The target is a Virgisporangium protein of the polyketide cyclase / dehydrase and lipid transport family, or possibly one domain of it. Its binding site spans a short helix and nearby strands, where hydrophobic side chains lie among charged ones.

Target sequence: METRGAAVRRTVEIAVPAHIAYERMCRIEEYPLFRHQVREVLALSDDTLRWDLPGESFTARLDLREPDRLLQWHSVDGPDCTETVTIQPLSPQRCLVTAELNGPATIVDGLAADLPEFKRQVERDHPPLGHFVNERPPTLNRHRSNWREQRMIGRTSTGERGARQGPAA

Starting minibinder, 64 residues: GRPMSPFRRRSLRLRPEELVEAYRRGEMTPEDRERLRRRRDIYREHAGQSPKAAEVYRALLRIA

Predicted complex (target, then binder):
Amino acid sequence: METRGAAVRRTVEIAVPAHIAYERMCRIEEYPLFRHQVREVLALSDDTLRWDLPGESFTARLDLREPDRLLQWHSVDGPDCTETVTIQPLSPQRCLVTAELNGPATIVDGLAADLPEFKRQVERDHPPLGHFVNERPPTLNRHRSNWREQRMIGRTSTGERGARQGPAA
Amino acid sequence: GRPMSPFRRRSLRLRPEELVEAYRRGEMTPEDRERLRRRRDIYREHAGQSPKAAEVYRALLRIA
Repeated sequence: METRGAAVRRTVEIAVPAHIAYERMCRIEEYPLFRHQVREVLALSDDTLRWDLPGESFTARLDLREPDRLLQWHSVDGPDCTETVTIQPLSPQRCLVTAELNGPATIVDGLAADLPEFKRQVERDHPPLGHFVNERPPTLNRHRSNWREQRMIGRTSTGERGARQGPAA
Repeated sequence: GRPMSPFRRRSLRLRPEELVEAYRRGEMTPEDRERLRRRRDIYREHAGQSPKAAEVYRALLRIA
């Protein structure tokens, strides 16, 4: 009777363009920066990542349906856990980010509760006047931990990005 | 929340070789070293199913 499944939904409004919020949300290996219970998220392949949390771990498979609008993953082992992040432009410089999570309450409640910290970090890194940030503004995370920008984009239309953010390997 | 140490924050973007070098130069706290060993162990556990995991594990073998 413990560890019951929960469905949690949280929305934040972020003062950045939707594509910026999407790019940052797709940097899943950086989730420990804003999700305090996440110790590590480590890419195992182009579409699988190992999540390491206090007391449990699981592998997630990344499902991607609509670039700049939707990021989804589901666990393939360990606890049954899913997240769907949707991003909705409100204006050229503002968007809504909604995280919908299903899984053990001990996991999903904390992941959802940290979404405001994601907002704070993204807005700090992309201020309206500071759009010219060194490290080149738009696709800021082209490092290898940024496999996901390539994934996100390698989806639909033209293309590809091959532009791995500094993937050495 | 609790602030993430500056090294931990940087480490999320470092390549495996850079992490090993920081380890060797004594730039890691005990917590940082334990975190790196845990990361190595995760890649070890998945090296049989993923060439990427095997490559990272091999690079990380050079830590204690």

Nothing here is measured: structures and outcomes alike are computed predictions. At the start, binder helix 1 rests on target Pro32 and Leu33, while helix 3 covers target Leu42 and Leu44. Every replacement is in the binder, and each variant is compared with its parent, the best design so far. Only a variant that improves on the parent passes its replacements on.

Is predicted binding tighter, looser or the same with asparagine in place of Arg38, tyrosine in place of Arg39 and alanine in place of Lys52? In helix 3, Arg38 sits near the target's like-charged Arg39, while binder Arg39 pairs with target Glu40 and touches Leu42. Lys52, in helix 4, meets target Ser45 and Asp46. Much looser, with no reliable placement of the binder. Losing two salt bridges probably outweighs any relief from repulsion.

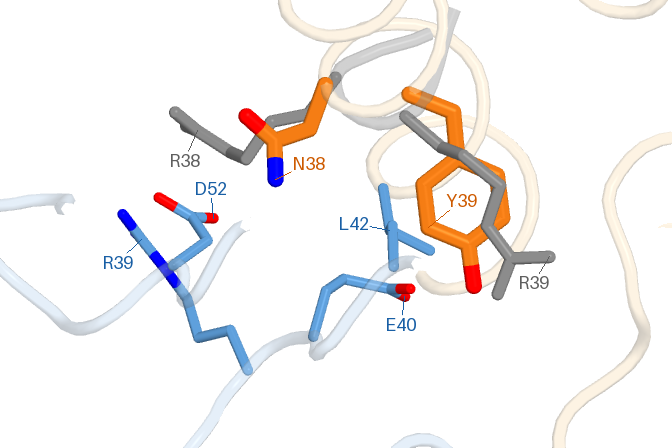
Tyrosine in place of Arg39 and asparagine in place of Arg38, overlaid on the parent's pose near target Arg39, Glu40 and Leu42, with old side chains gray, new ones orange and target residues blue. These views use one predicted model apiece and draw its polar contacts as dashes; only those that persist from model to model count as bonds in the text.

Would phenylalanine in place of Leu12, lysine in place of Arg15 and phenylalanine in place of His46 strengthen the modelled grip? Leu12, in helix 1, lies against target Pro32 and Leu33, and His46, in helix 3, against target Leu44 and Arg50. Loop residue Arg15 has no lasting partner. Yes, the modelled grip strengthens, and this becomes the parent. Both phenylalanines keep those contacts as the binder shifts, and its Lys52 trades target Ser45 and Asp46 for Leu44. Large nonpolar rings may cover the two patches better, though no single replacement can be credited.

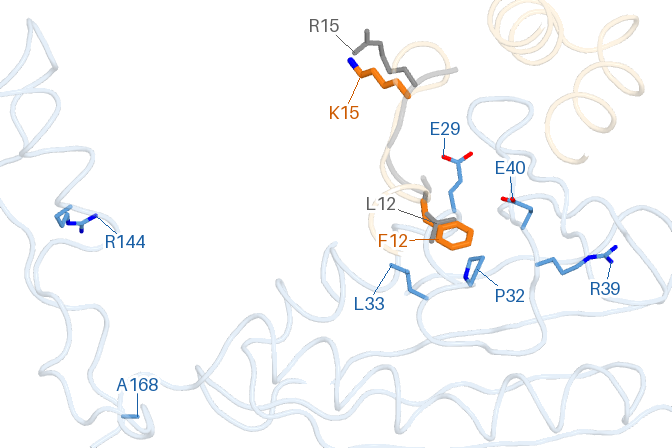
Phenylalanine in place of Leu12 and lysine in place of Arg15, with target Glu29, Pro32 and Leu33.

Can you tell whether valine in place of Arg33, a helix 3 residue with no regular target contact, improves predicted affinity? Yes, predicted affinity improves, and valine is carried forward. It makes no regular contact either, so the contacts leave this gain unexplained.

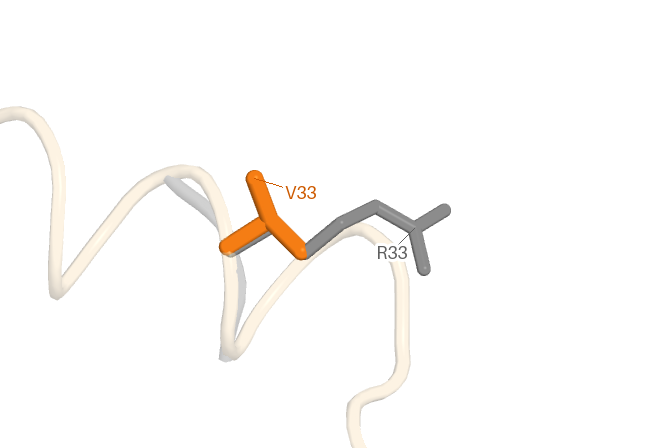
Valine in place of Arg33, with the parent overlaid on the new pose and no target residue close enough to draw.

What is your verdict on lysine in place of Arg10, histidine in place of Arg25 and glutamate in place of Tyr43? The arginines, in helices 1 and 2, have no steady partners, while Tyr43 in helix 3 leans on target Leu42. Predicted binding is far looser, and no clear pose emerges. A likely cause is putting a charge, which prefers water, where a ring covers leucine.

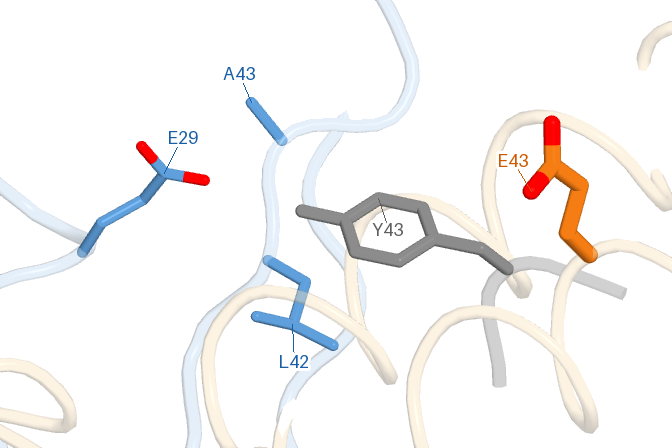
Glutamate in place of Tyr43, overlaid on the parent's pose near target Glu29, Leu42 and Ala43.

Would the computed hold be firmer with isoleucine in place of Arg39, valine in place of Ile42 and proline in place of Ala64? Binder Arg39 meets target Glu40 and Leu42, and its helix 3 neighbor Ile42 touches target Leu42, Arg50 and Asp52. Terminal Ala64 has no steady contact. Yes, the computed hold is firmer, and all three join the parent. Ile39 packs against target Glu40 and Leu42, and Val42 against target Leu42 and Arg50. The binder shifts, letting Arg8 and Tyr43 hydrogen-bond to the backbone of target Arg39 and Ala43 respectively, and ending Arg38's like-charge encounter. Compact hydrophobic side chains may seat the helix better.

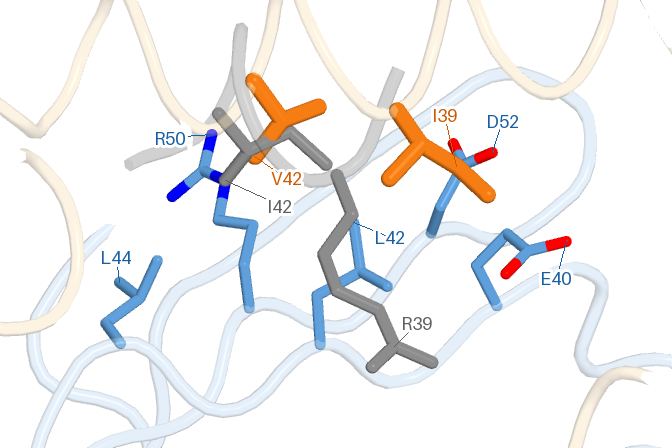
Valine in place of Ile42 and isoleucine in place of Arg39, with target Glu40, Leu42 and Arg50.

Does predicted affinity improve with histidine in place of Phe12, isoleucine in place of Arg35 and alanine in place of Val42? Phe12 now covers target Glu30, Pro32 and Leu33, Arg35 in helix 3 forms a salt bridge with target Glu40, and Val42 touches target Leu42 and Arg50. No, predicted affinity drops sharply, leaving the binder's position uncertain. Poorer hydrophobic packing and the lost charge pair could both contribute.

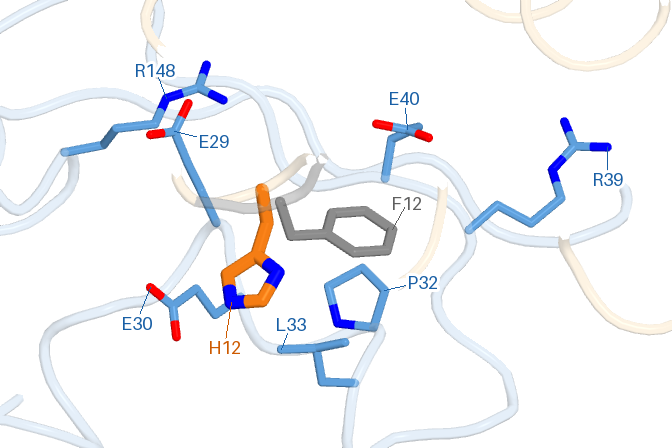
Histidine in place of Phe12, overlaid on the parent's pose near target Glu30, Pro32 and Leu33.

Tighter, looser or the same: what do you expect from asparagine in place of Ser11, a helix 1 residue without a steady partner? Much looser, in the prediction. Asn11 hydrogen-bonds to target Arg27, but the binder sits differently, suggesting that one new bond is poor compensation for the parent's arrangement.

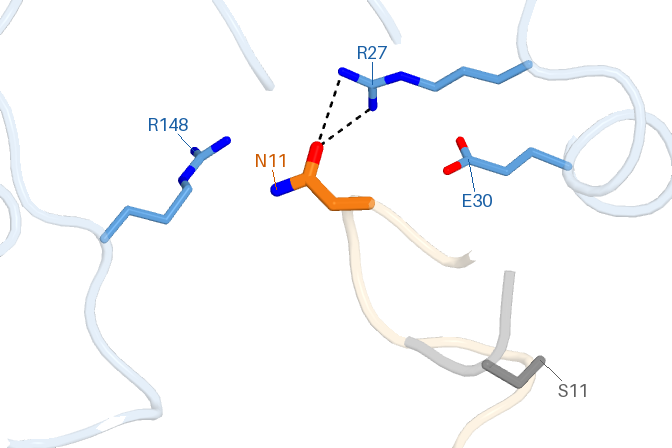
Asparagine in place of Ser11, with the parent overlaid on the new pose near target Arg27 and Glu30.

Would glutamine in place of Arg13 strengthen the modelled grip? This helix 1 arginine forms a salt bridge with target Glu30, yet lies near the target's positive Arg24 and Arg27. No, the modelled grip weakens greatly. Gln13 only grazes Glu30, and the binder adopts another pose. The salt bridge appears to be worth more than the nearby repulsion costs.

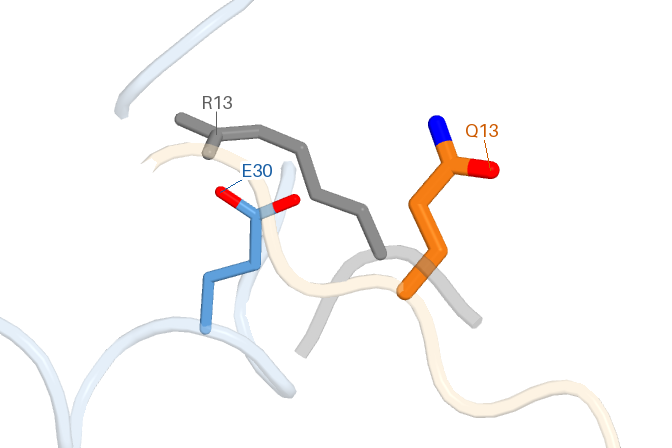
Glutamine in place of Arg13, with the parent overlaid on the new pose near target Glu30.

Could you say whether valine in place of Arg35, aspartate in place of Tyr43 and tyrosine in place of Phe46 raise predicted affinity? Along helix 3, Arg35 pairs with target Glu40, Tyr43 spans target Leu42 to Leu44, and Phe46 meets target Leu44 and Arg50. No, predicted affinity falls steeply, with no dependable pose. Removing a salt bridge and a ring may be enough, so the added hydroxyl cannot be judged separately.

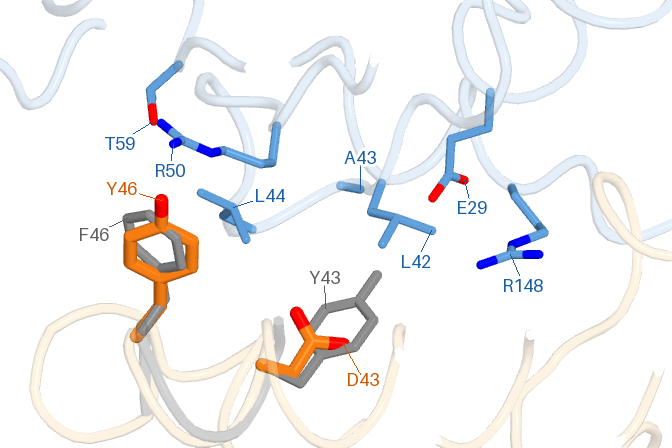
Tyrosine in place of Phe46 and aspartate in place of Tyr43, overlaid on the parent's pose near target Leu42, Leu44 and Arg50.

How would you judge lysine in place of Ile39, alanine in place of Tyr43 and threonine in place of Ala53? Ile39 touches target Glu40 and Leu42, Tyr43 covers target Leu42 to Leu44, and Ala53 in helix 4 brushes target Leu44. Computed binding is far looser. In a different pose, Lys39 pairs with target Glu29 and takes over the tyrosine's packing and backbone bond, while binder Ala43 and Thr53 make no lasting contact. A flexible chain may be a poor substitute for the ring.

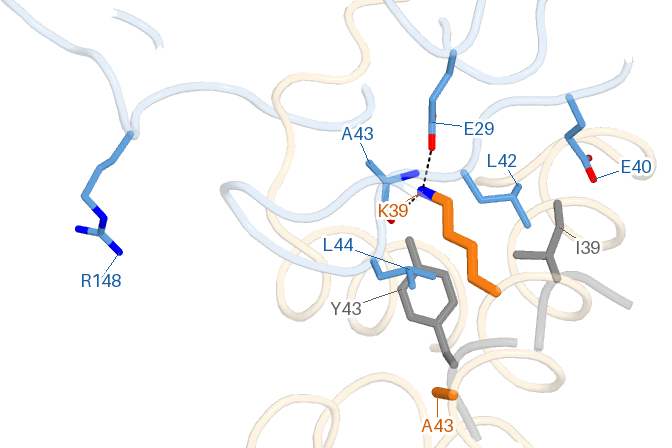
Lysine in place of Ile39 and alanine in place of Tyr43, with target Glu29, Leu42, Ala43 and Leu44.

Would tryptophan in place of Arg8, glutamine in place of Arg9 and valine in place of Arg35 tighten the predicted hold? In helix 1, Arg8 bonds to the backbone of target Arg39 and Arg9 rests on target Leu33, while helix 3's Arg35 pairs with target Glu40. No, the predicted hold is much weaker, and no convincing pose remains. Losing the polar links at positions 8 and 35 is a plausible cause.

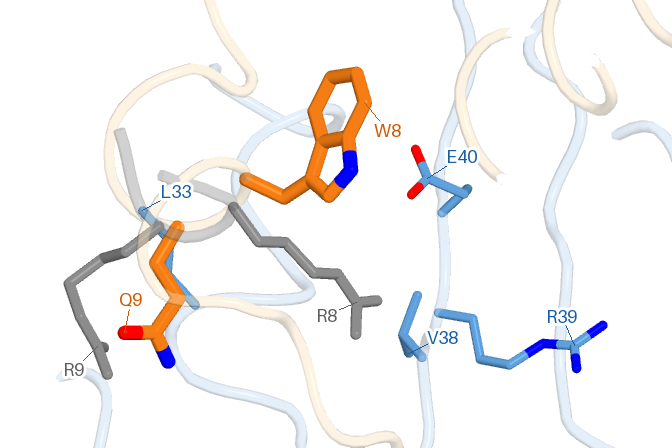
Tryptophan in place of Arg8 and glutamine in place of Arg9, overlaid on the parent's pose near target Leu33 and Arg39.

Does glutamine in place of Arg9 alone, beside target Leu33, improve expected affinity? No, expected affinity is about steady, and the parent stays. Gln9 still packs against Leu33, so this contact seems not to need a charge. That points to the other two replacements in the previous variant's loss.

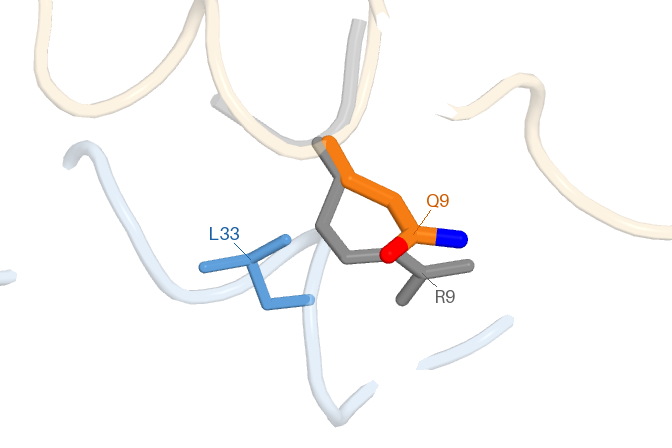
Glutamine in place of Arg9, with target Leu33.

Is modelled binding tighter, looser or unchanged with glutamate in place of Ile39, asparagine in place of Ser50 and leucine in place of Ala53? Ile39 lies on target Glu40 and Leu42, loop residue Ser50 bonds to the backbone of target Leu44, and Ala53 grazes that leucine. Far looser, with no trustworthy placement. Repulsion from Glu40 is one candidate, and crowding around Leu44 another.

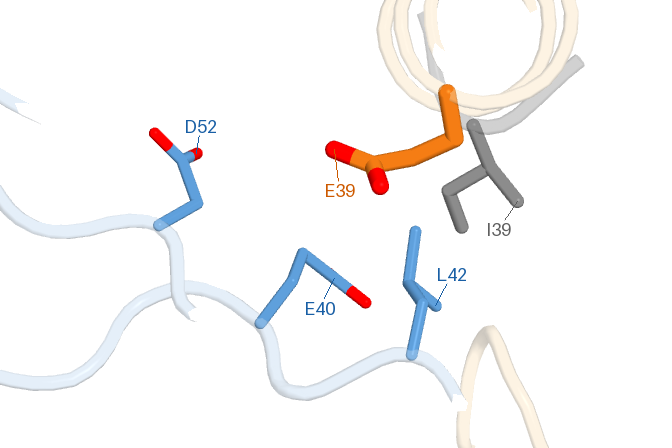
Glutamate in place of Ile39, overlaid on the parent's pose near target Glu40, Leu42 and Asp52.

Would phenylalanine in place of Leu14, a loop residue with no stable target contact, strengthen the computed grip? No, the computed grip weakens markedly. Phe14 just reaches target Glu29. The binder shifts and its Arg10 gains a salt bridge with target Asp125, but Arg8, Arg9 and Phe12 lose target Arg39, Leu33 and Pro32 respectively. The bulkier ring may unseat helix 1 indirectly.

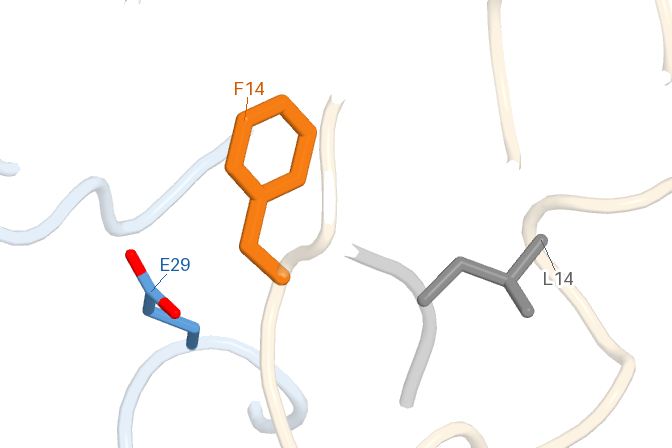
Phenylalanine in place of Leu14, with the parent overlaid on the new pose near target Glu29.

Can you tell whether alanine in place of Arg9, shortening the side chain that meets target Leu33, improves predicted affinity? No, predicted affinity stays roughly level, and arginine is retained. Ala9 hardly reaches Leu33, which suggests that this contact contributes little.

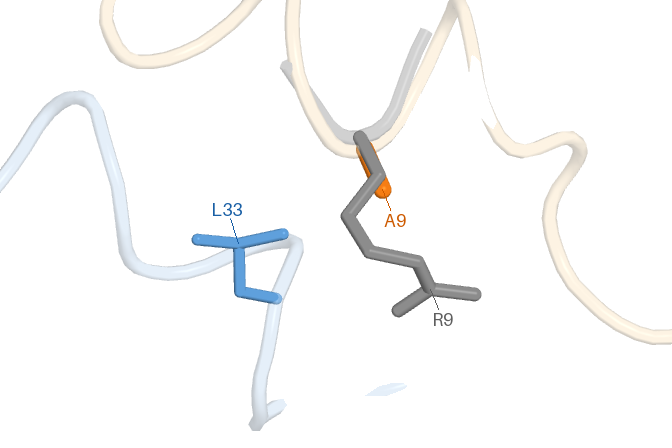
Alanine in place of Arg9, with target Leu33.

What is your call on lysine in place of Arg13, proline in place of Leu14 and methionine in place of Ile39? Arg13 pairs with target Glu30, Leu14 has no steady partner, and Ile39 touches target Glu40 and Leu42. Predicted binding is much looser. The binder shifts: Lys13 pairs with target Glu29 instead, Met39 keeps only target Leu42, Pro14 finds no partner, and Arg8 loses its backbone bond. Despite a few new contacts elsewhere, lysine's shorter reach or proline's rigidity may misalign helix 1.

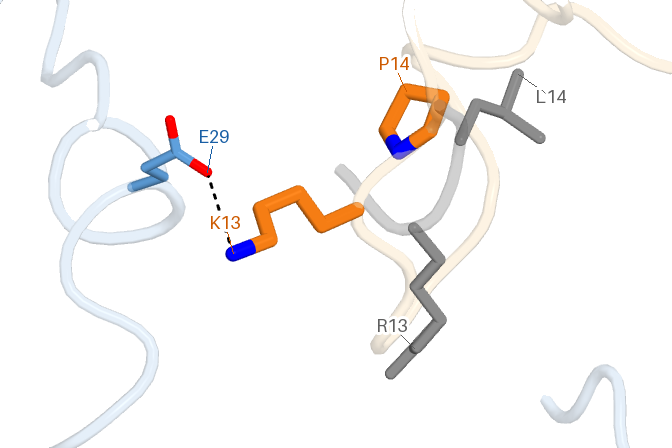
Lysine in place of Arg13 and proline in place of Leu14, with the parent overlaid on the new pose near target Glu29.

Would glutamate in place of Arg8, tyrosine in place of Phe12 and asparagine in place of Arg13 reinforce the modelled grip? Arg8 bonds to the backbone of target Arg39, Phe12 covers target Glu30, Pro32 and Leu33, and Arg13 pairs with that glutamate. No, the modelled grip is far weaker, and the pose is unresolved. Altering three helix 1 contacts together, two by removing a positive charge, probably costs that helix its anchorage.

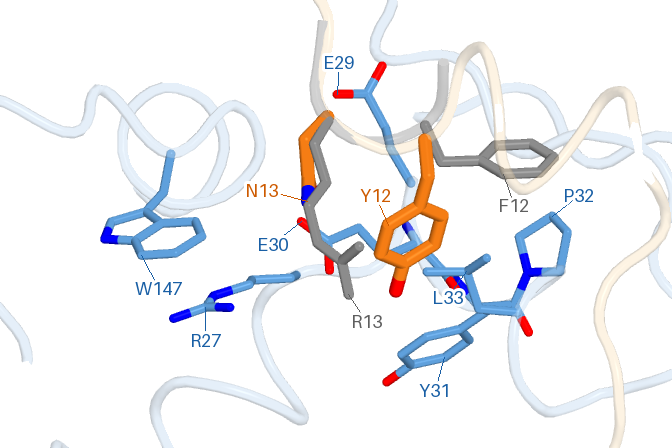
Tyrosine in place of Phe12 and asparagine in place of Arg13, overlaid on the parent's pose near target Glu30, Pro32 and Leu33.

Does asparagine in place of Arg35, the helix 3 partner of target Glu40, improve predicted affinity? No, predicted affinity drops heavily, and the binder cannot be placed with confidence. A short, neutral side chain cannot form the salt bridge, which therefore looks important. Its loss may also contribute in the earlier variants that replace Arg35.

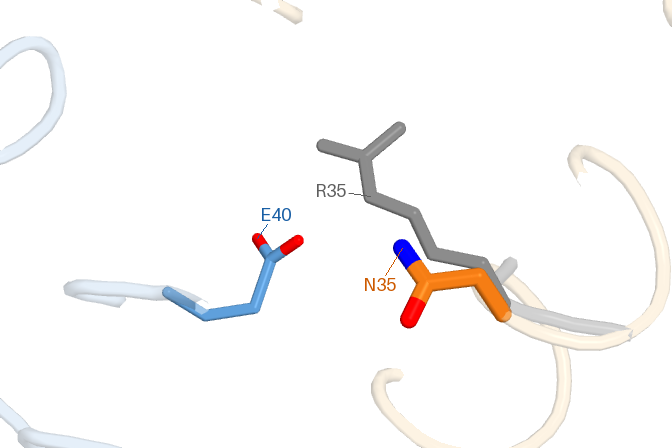
Asparagine in place of Arg35, overlaid on the parent's pose near target Glu40.

The best design carries Phe12, Lys15, Val33, Ile39, Val42, Phe46 and Pro64. It is predicted to bind far better than the starting design, with a confidently modelled interface.

Final sequence: GRPMSPFRRRSFRLKPEELVEAYRRGEMTPEDVERLRRIRDVYREFAGQSPKAAEVYRALLRIP

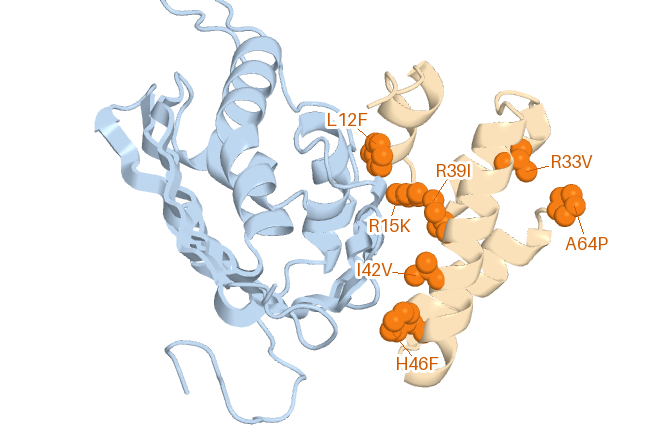
The whole final complex, with the target pale blue, the binder pale orange and side chains that differ from the start as orange spheres.

The predictions favor a binder that covers two hydrophobic patches and secures their edges with polar contacts. On helix 1, that means a nonpolar ring at position 12 over target Pro32 and Leu33, Arg13 paired with target Glu30, and Arg8 reaching the target backbone. On helix 3, it means compact hydrophobic residues at 39 and 42 against target Leu42, tyrosine at 43 for packing and a backbone bond, phenylalanine at 46 against target Leu44 and Arg50, and Arg35 paired with target Glu40. Binder Ser50 adds another backbone bond. The case for Arg13 and Arg35 rests on single replacements, whereas these other preferences are inferred from grouped ones. Valine is also favored at binder position 33 without a steady contact, and position 9 tolerates glutamine or alanine.

The predictions argue against removing either salt-bridging arginine, putting a charge at binder position 39 or giving up the ring at 43. They also disfavor asparagine at 11 and phenylalanine at 14, which gain new contacts while moving the binder from its preferred pose.